# Substitutions in a nanobody against a winged helix protein

The starting design was a nanobody (VHH) modelled against helices and an adjoining loop of a winged helix DNA-binding domain-containing protein.

Starting design: QVQLQESGGGLVQPGGSLRLSCAASGFTFSLYAMSWVRQAPGEGREWVSSISYNGGITYYADSVKGRFTIARDNVKNTLYLLMDSLKSDDTAVYYCARGPPRITYEGSSWGQGTQVTVSS

Target: MTREQQRDPGADGAAPDAYPTNGLDDTVHQRHRLGILTIAAEVERVEVAYLRDALELTAGNLSRHVSVLEEADLVEVEKGYHGRRPRTWIRITEAGRRALHAELDALQELLRRHRQAGAAH

Backbone model:
């Protein structure tokens, strides 16, 4: 009981510690949200329709993940039109870029450790 | 305001070398992938090379692989392109740009460019 309570201060999910998976962020470390952030980091803004197709998501599923990211301030949603057709774009924020980079760094460290373990045997 | 200033171009003989620099300001340089793009007279812009935000991954167009090296200094907010074994086909204005290799360039900030001329 007390050991589990000691682990509360974000050490398990929010702040880096000794093992790389403890640095992974639950908001970012989800297959679709990681995909959204990675694609959005490659452009100035990305249209929702493009994300839906590229990630093979339904509109509802994509909307839910975008909302999670928006509530965490990792993306911004921009609405507008092309002609009479409503259009929605996603922009990664600077906070979103920092969160994505931290996630990729943690994954890279995990891979580094895995390769070293394999190389030793 | 995103500002990019290229320098280091010049006239060089085939086989020669040049190092281009791009000073960046007005944004958090270390959060963005950066690219070099070139434009020869009478042609469209051609992507040359890109580098990830931390420098860990580099990309090159086939036409420059093995001859050009992209690098960045996130302390000095500077992007570099080291060009070796230059050919006449490398003659162009070189621009640095914010963004990775597959980005559309609408809304991207570009510098004024730096002229590279390779002539025998």

Numbering runs sequentially along each chain, without an antibody scheme. In the binder's CDR1, Thr28 hydrogen-bonded to target Glu94, Leu31 lay against target Glu94, Arg97, Arg98 and His101, and Tyr32 rested on target Arg97. In CDR2, Tyr53 met target His101 and hydrogen-bonded to target Asp105. In CDR3, Arg98 formed a salt bridge with target Glu44, Pro100 touched target Glu42, and Ile103 covered target Glu42 and Val43.

Every structure and outcome here came from prediction, and nothing was measured. All substitutions were in the binder, each trial starting from the best design so far.

## Trial 1: tyrosine 32 to glutamine, isoleucine 103 to tyrosine

This CDR1 and CDR3 pair ranked worse than the start. The variant could not be placed reliably, so its contacts were unknown. Removing the ring from target Arg97 may have cost packing, but neither substitution was tested alone.

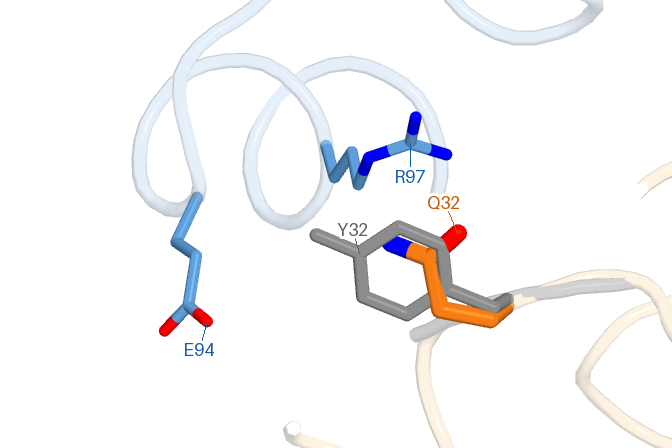
Tyrosine 32 to glutamine, overlaid on the earlier pose near target Glu94 and Arg97, with the old side chain gray, the new orange and target residues blue. Here and below, any dashes link polar atoms that lie close in one sampled model; the description keeps to bonds found in a majority of the models.

## Trial 2: tyrosine 53 to arginine, arginine 102 to asparagine

Predicted affinity decreased with these substitutions. Binder Arg102 had only grazed target Glu42. An arginine at position 53 could in principle pair with target Asp105, but no dependable pose emerged to support that.

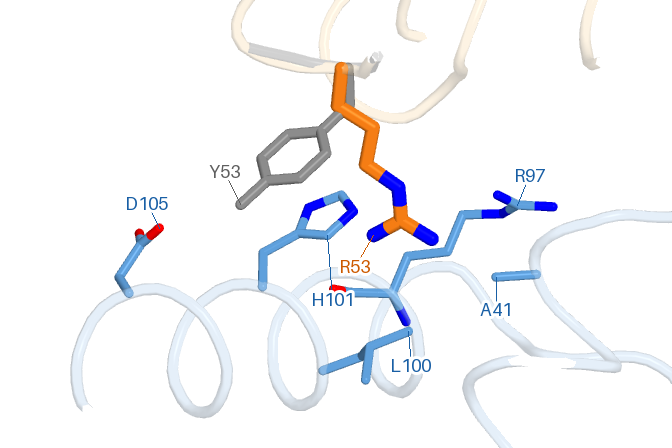
Tyrosine 53 to arginine, overlaid on the earlier pose near target His101 and Asp105.

## Trial 3: tyrosine 32 to aspartate, arginine 102 to tryptophan

By the model, this variant was less likely to bind. Its placement was uncertain. Although aspartate complements the charge of target Arg97, it lacks the broad face that tyrosine had laid against it.

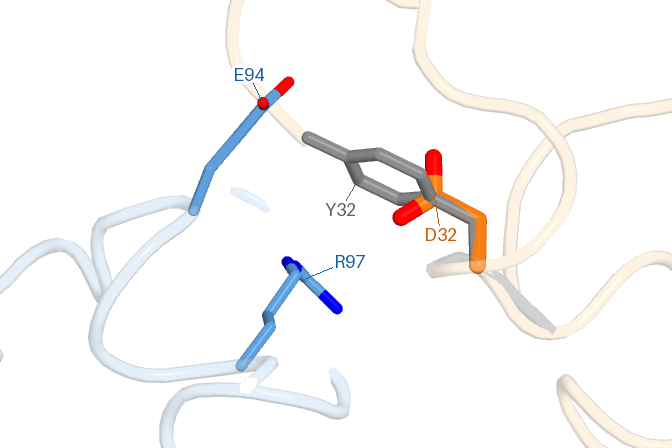
Tyrosine 32 to aspartate, overlaid on the earlier pose near target Glu94 and Arg97.

## Trial 4: leucine 31 to glutamate, tyrosine 32 to tryptophan

Changing these CDR1 neighbours lowered predicted affinity and left the pose unresolved. Binder Leu31 had nestled among long side chains on the target helix, where a charged replacement might pack poorly or repel target Glu94.

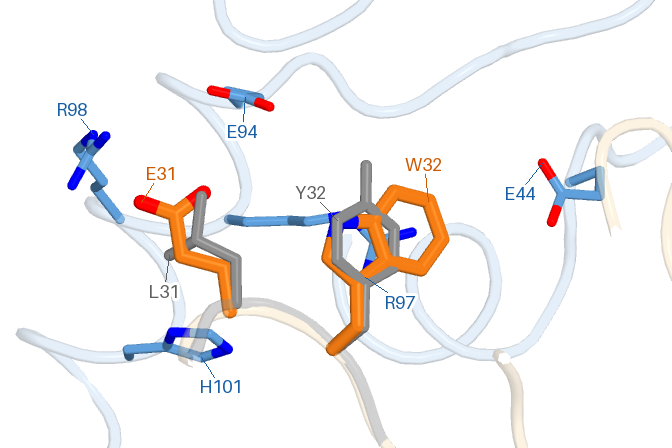
Leucine 31 to glutamate and tyrosine 32 to tryptophan, overlaid on the earlier pose near target Glu94, Arg97, Arg98 and His101.

## Trial 5: threonine 28 to histidine, leucine 31 to tryptophan

This variant was predicted to bind worse, so the start remained the best design so far. Both larger side chains may have crowded the helix around target Glu94, though the pose was too uncertain to tell.

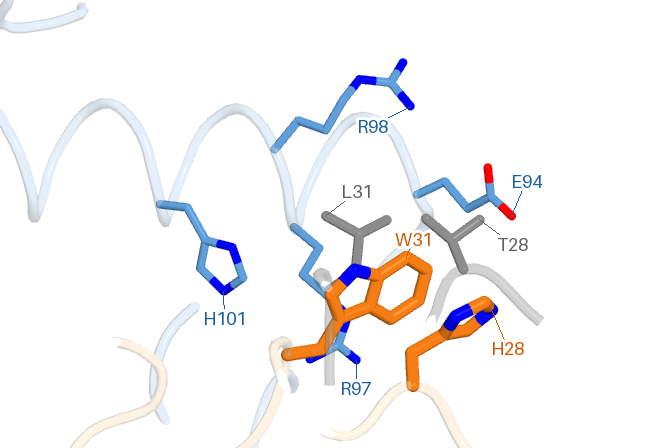
Threonine 28 to histidine and leucine 31 to tryptophan, with target Glu94, Arg97, Arg98 and His101.

## Trial 6: tyrosine 53 to tryptophan, glycine 99 to asparagine

The pair ranked better, and both substitutions were carried forward. Binder Trp53 stayed against target His101 but lost the hydrogen bond to target Asp105. Where glycine had made no lasting contact, Asn99 in CDR3 lay against target Glu42 and Val43, hydrogen-bonding to the Val43 backbone and to target Glu44.

Elsewhere, binder Ile103 reached target Tyr50, and binder Glu106 gained a salt bridge with target Arg45. The small amide plausibly anchored CDR3 to the target loop, although its effect was not isolated.

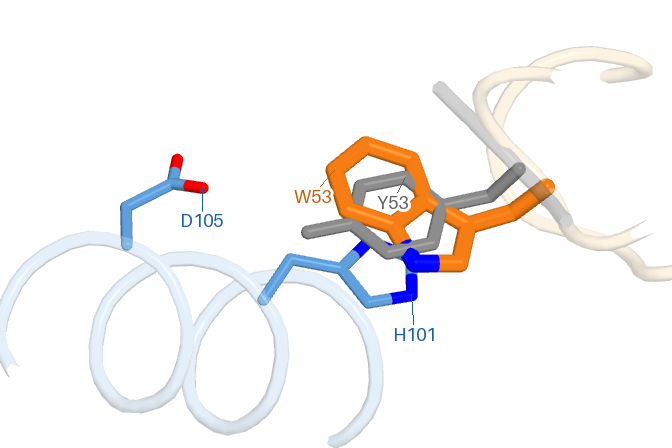
Tyrosine 53 to tryptophan, with target His101 and Asp105.

## Trial 7: tryptophan 53 to histidine, glutamate 106 to glutamine

Predicted affinity was lower than for the trial 6 design. Binder His53 still met target His101, but binder Leu31 no longer did. In CDR3, Glu106 had formed a salt bridge with target Arg45 and a hydrogen bond to target Trp89. Neutral glutamine made only a hydrogen bond to that arginine, suggesting that the charge had helped.

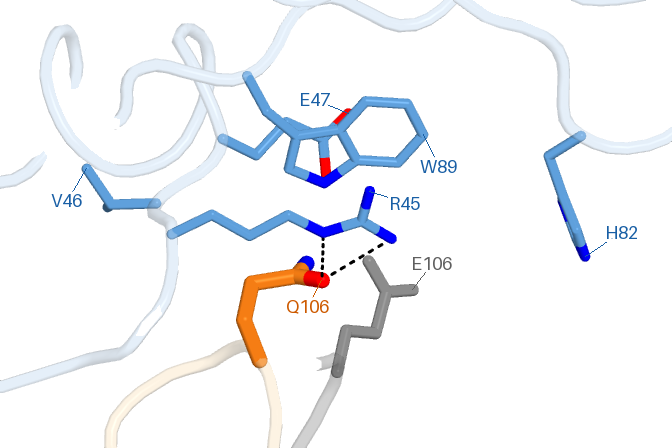
Glutamate 106 to glutamine, with target Arg45 and Trp89.

## Trial 8: leucine 31 to isoleucine, glutamate 106 to tryptophan

These substitutions ranked worse. Binder Ile31, branched nearer its backbone, lost leucine's contact with target Arg98 and its backbone hydrogen bond to target Arg97. Binder Trp106 leaned on target Tyr50, giving up the polar links to target Arg45 and Trp89. Either loss could have mattered.

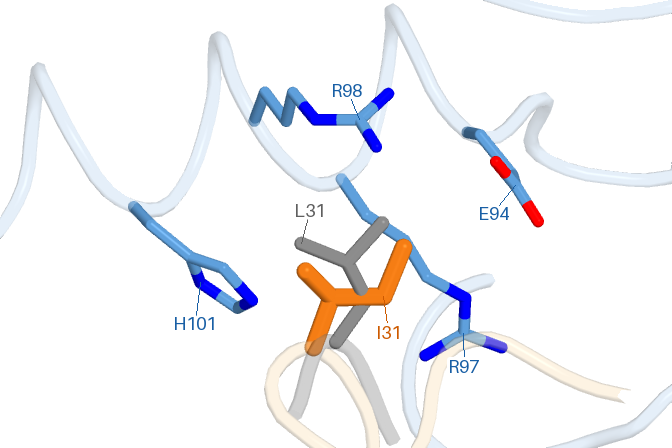
Leucine 31 to isoleucine, with target Glu94, Arg97, Arg98 and His101.

## Trial 9: tyrosine 32 to lysine, isoleucine 103 to leucine

The model rated this variant far less likely to bind and gave it no trustworthy pose. Lysine would bring positive charge beside target Arg97, while leucine might fit differently against target Val43 and Tyr50.

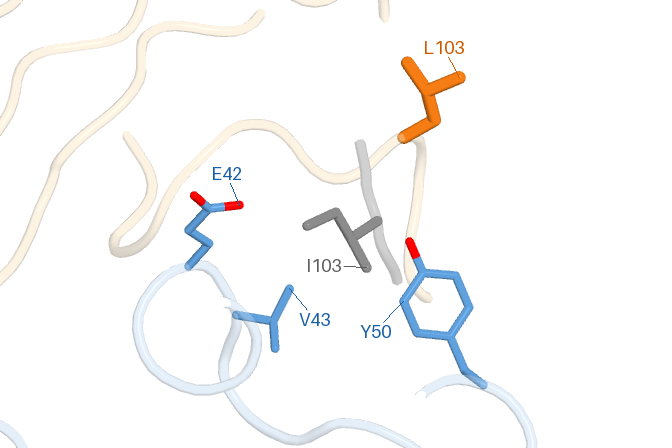
Isoleucine 103 to leucine, overlaid on the earlier pose near target Glu42, Val43 and Tyr50.

## Trial 10: tyrosine 32 to tryptophan, asparagine 99 to isoleucine

Predicted affinity decreased sharply. Binder Trp32 preserved the contact with target Arg97, but binder Ile99 merely rested against target Glu44. A hydrocarbon side chain cannot replace asparagine's hydrogen bonds to the target loop, which probably contributed.

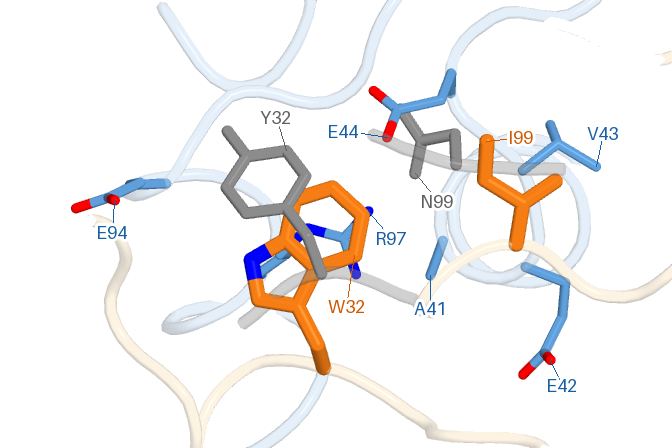
Tyrosine 32 to tryptophan and asparagine 99 to isoleucine, with target Glu42, Val43, Glu44 and Arg97.

## Trial 11: proline 100 to histidine, isoleucine 103 to tyrosine

This CDR3 variant was predicted to bind better and became the best design so far. Binder His100 kept proline's contact with target Glu42 and added a hydrogen bond between their backbones, perhaps because histidine has the backbone NH that proline lacks. Binder Tyr103 left target Val43 but both touched and hydrogen-bonded to target Tyr50. Binder Tyr32 gained a hydrogen bond to target Glu94, while binder Glu106 lost its salt bridge with target Arg45.

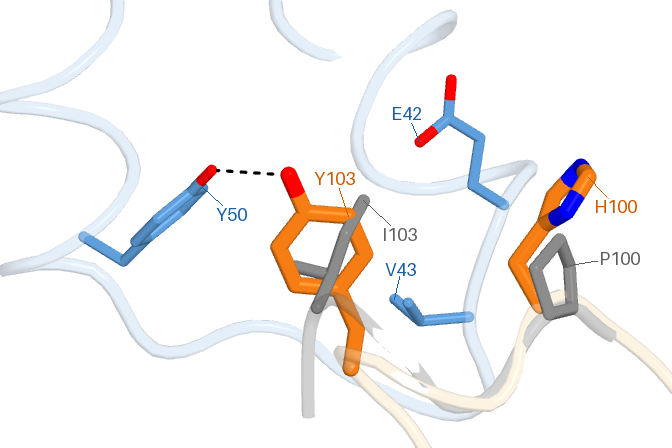
Proline 100 to histidine and isoleucine 103 to tyrosine, with target Glu42, Val43 and Tyr50.

## Trial 12: tyrosine 103 to leucine, glycine 107 to leucine

Against the trial 11 design, this pair ranked far worse, with no reliable placement. Leucine could not reproduce tyrosine's hydrogen bond to target Tyr50. Replacing binder Gly107, which had just brushed target Glu44, may also have put nonpolar bulk beside a charged loop.

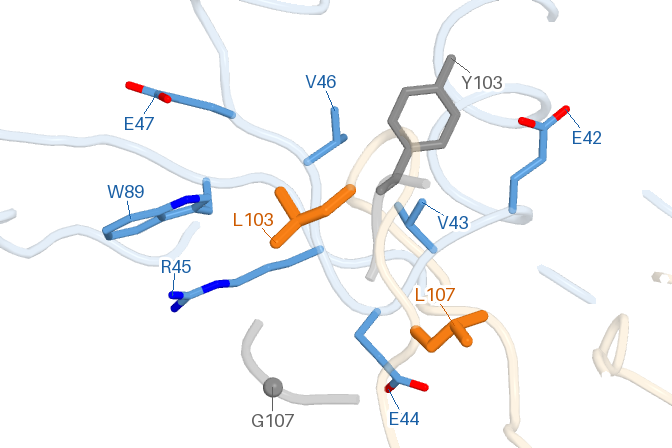
Tyrosine 103 to leucine and glycine 107 to leucine, overlaid on the earlier pose near target Val43, Glu44 and Arg45.

## Trial 13: leucine 31 to isoleucine, serine 108 to arginine

Predicted affinity was much lower, and the pose was uncertain. Isoleucine may again have fitted the target helix less well, as in trial 8. Ser108 in CDR3 had scarcely met target Glu44, so the contacts did not reveal arginine's role.

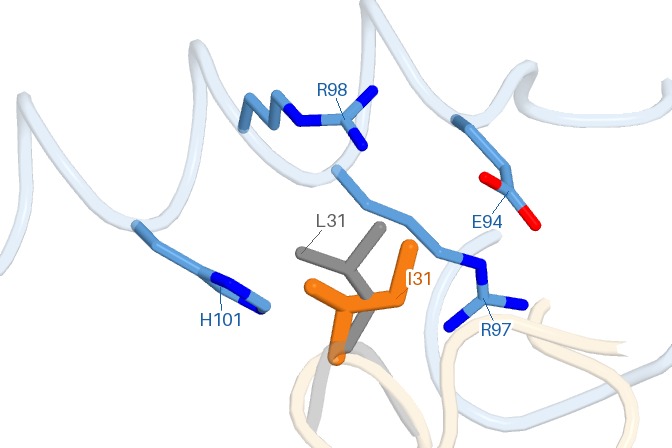
Leucine 31 to isoleucine, overlaid on the earlier pose near target Glu94, Arg97, Arg98 and His101.

## Trial 14: tyrosine 105 to glycine, glycine 107 to aspartate

Predicted affinity increased, and both CDR3 substitutions were kept. Binder Asp107 formed a salt bridge with target Arg45, plausibly taking over the earlier role of binder Glu106. Position 105 had no stable contact before or after, leaving its contribution unexplained. Binder Thr28 added a backbone hydrogen bond to target Glu94, while binder Tyr103 lost its hold on target Tyr50.

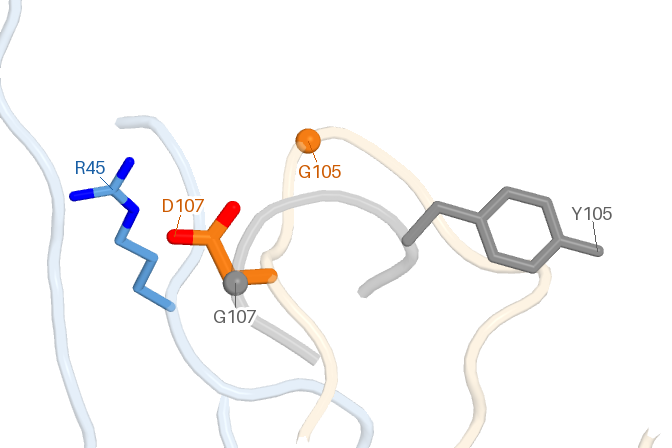
Tyrosine 105 to glycine and glycine 107 to aspartate, with target Arg45.

## Trial 15: asparagine 99 to phenylalanine, tyrosine 103 to histidine

This variant was predicted to bind far worse than the trial 14 design. Binder Phe99 touched target Glu42, Val43, Glu44 and Arg97, but lacked asparagine's hydrogen bonds to target Val43, Glu44 and Arg97. Binder His103 only skimmed target Glu44, whereas tyrosine had covered target Glu42 and Val43. The binder also lost its Asp107 salt bridge and Thr28 backbone bond, suggesting a wider disturbance.

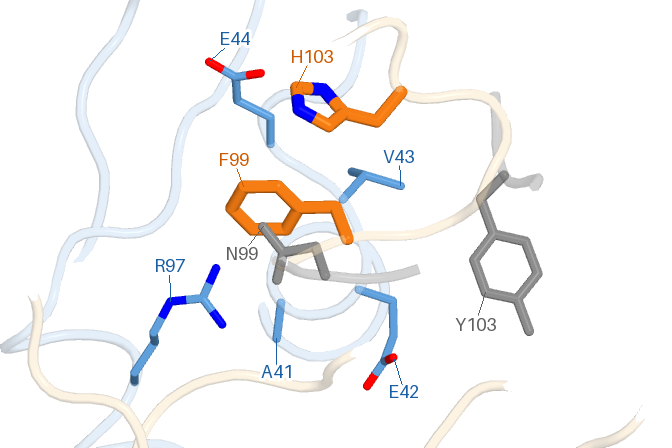
Asparagine 99 to phenylalanine and tyrosine 103 to histidine, with target Glu42, Val43, Glu44 and Arg97.

## The final design and what the predictions favored

The trial 14 design was best overall, carrying Trp53, Asn99, His100, Tyr103, Gly105 and Asp107. It ranked far better than the start, with moderate confidence in its predicted interface.

Final design: QVQLQESGGGLVQPGGSLRLSCAASGFTFSLYAMSWVRQAPGEGREWVSSISWNGGITYYADSVKGRFTIARDNVKNTLYLLMDSLKSDDTAVYYCARNHPRYTGEDSSWGQGTQVTVSS

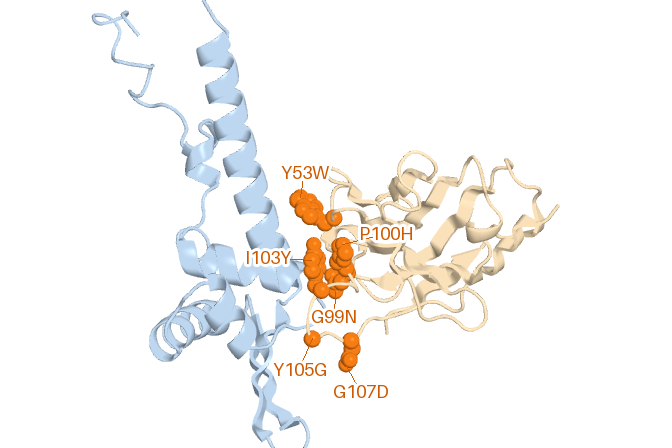
The final complex, with the target pale blue, the binder pale orange and side chains that differ from the start as orange spheres.

Along the target helix from Glu94 to His101, the predictions favored keeping the binder's small, polar Thr28, aliphatic Leu31 and aromatic Tyr32, with a large aromatic at position 53. Around target Glu42 to Arg45, they favored opposite charges, with binder Arg98 facing target Glu44 and an acidic residue reaching target Arg45. They also favored a small hydrogen-bonding amide at binder position 99, a backbone free to hydrogen-bond at 100 and, in this setting, tyrosine at 103.

The predictions disfavored variants that replaced binder Leu31 or Tyr32, put a hydrophobic side chain at 99, or placed leucine at 103. Because substitutions always came in pairs, these preferences for individual positions remained inferences.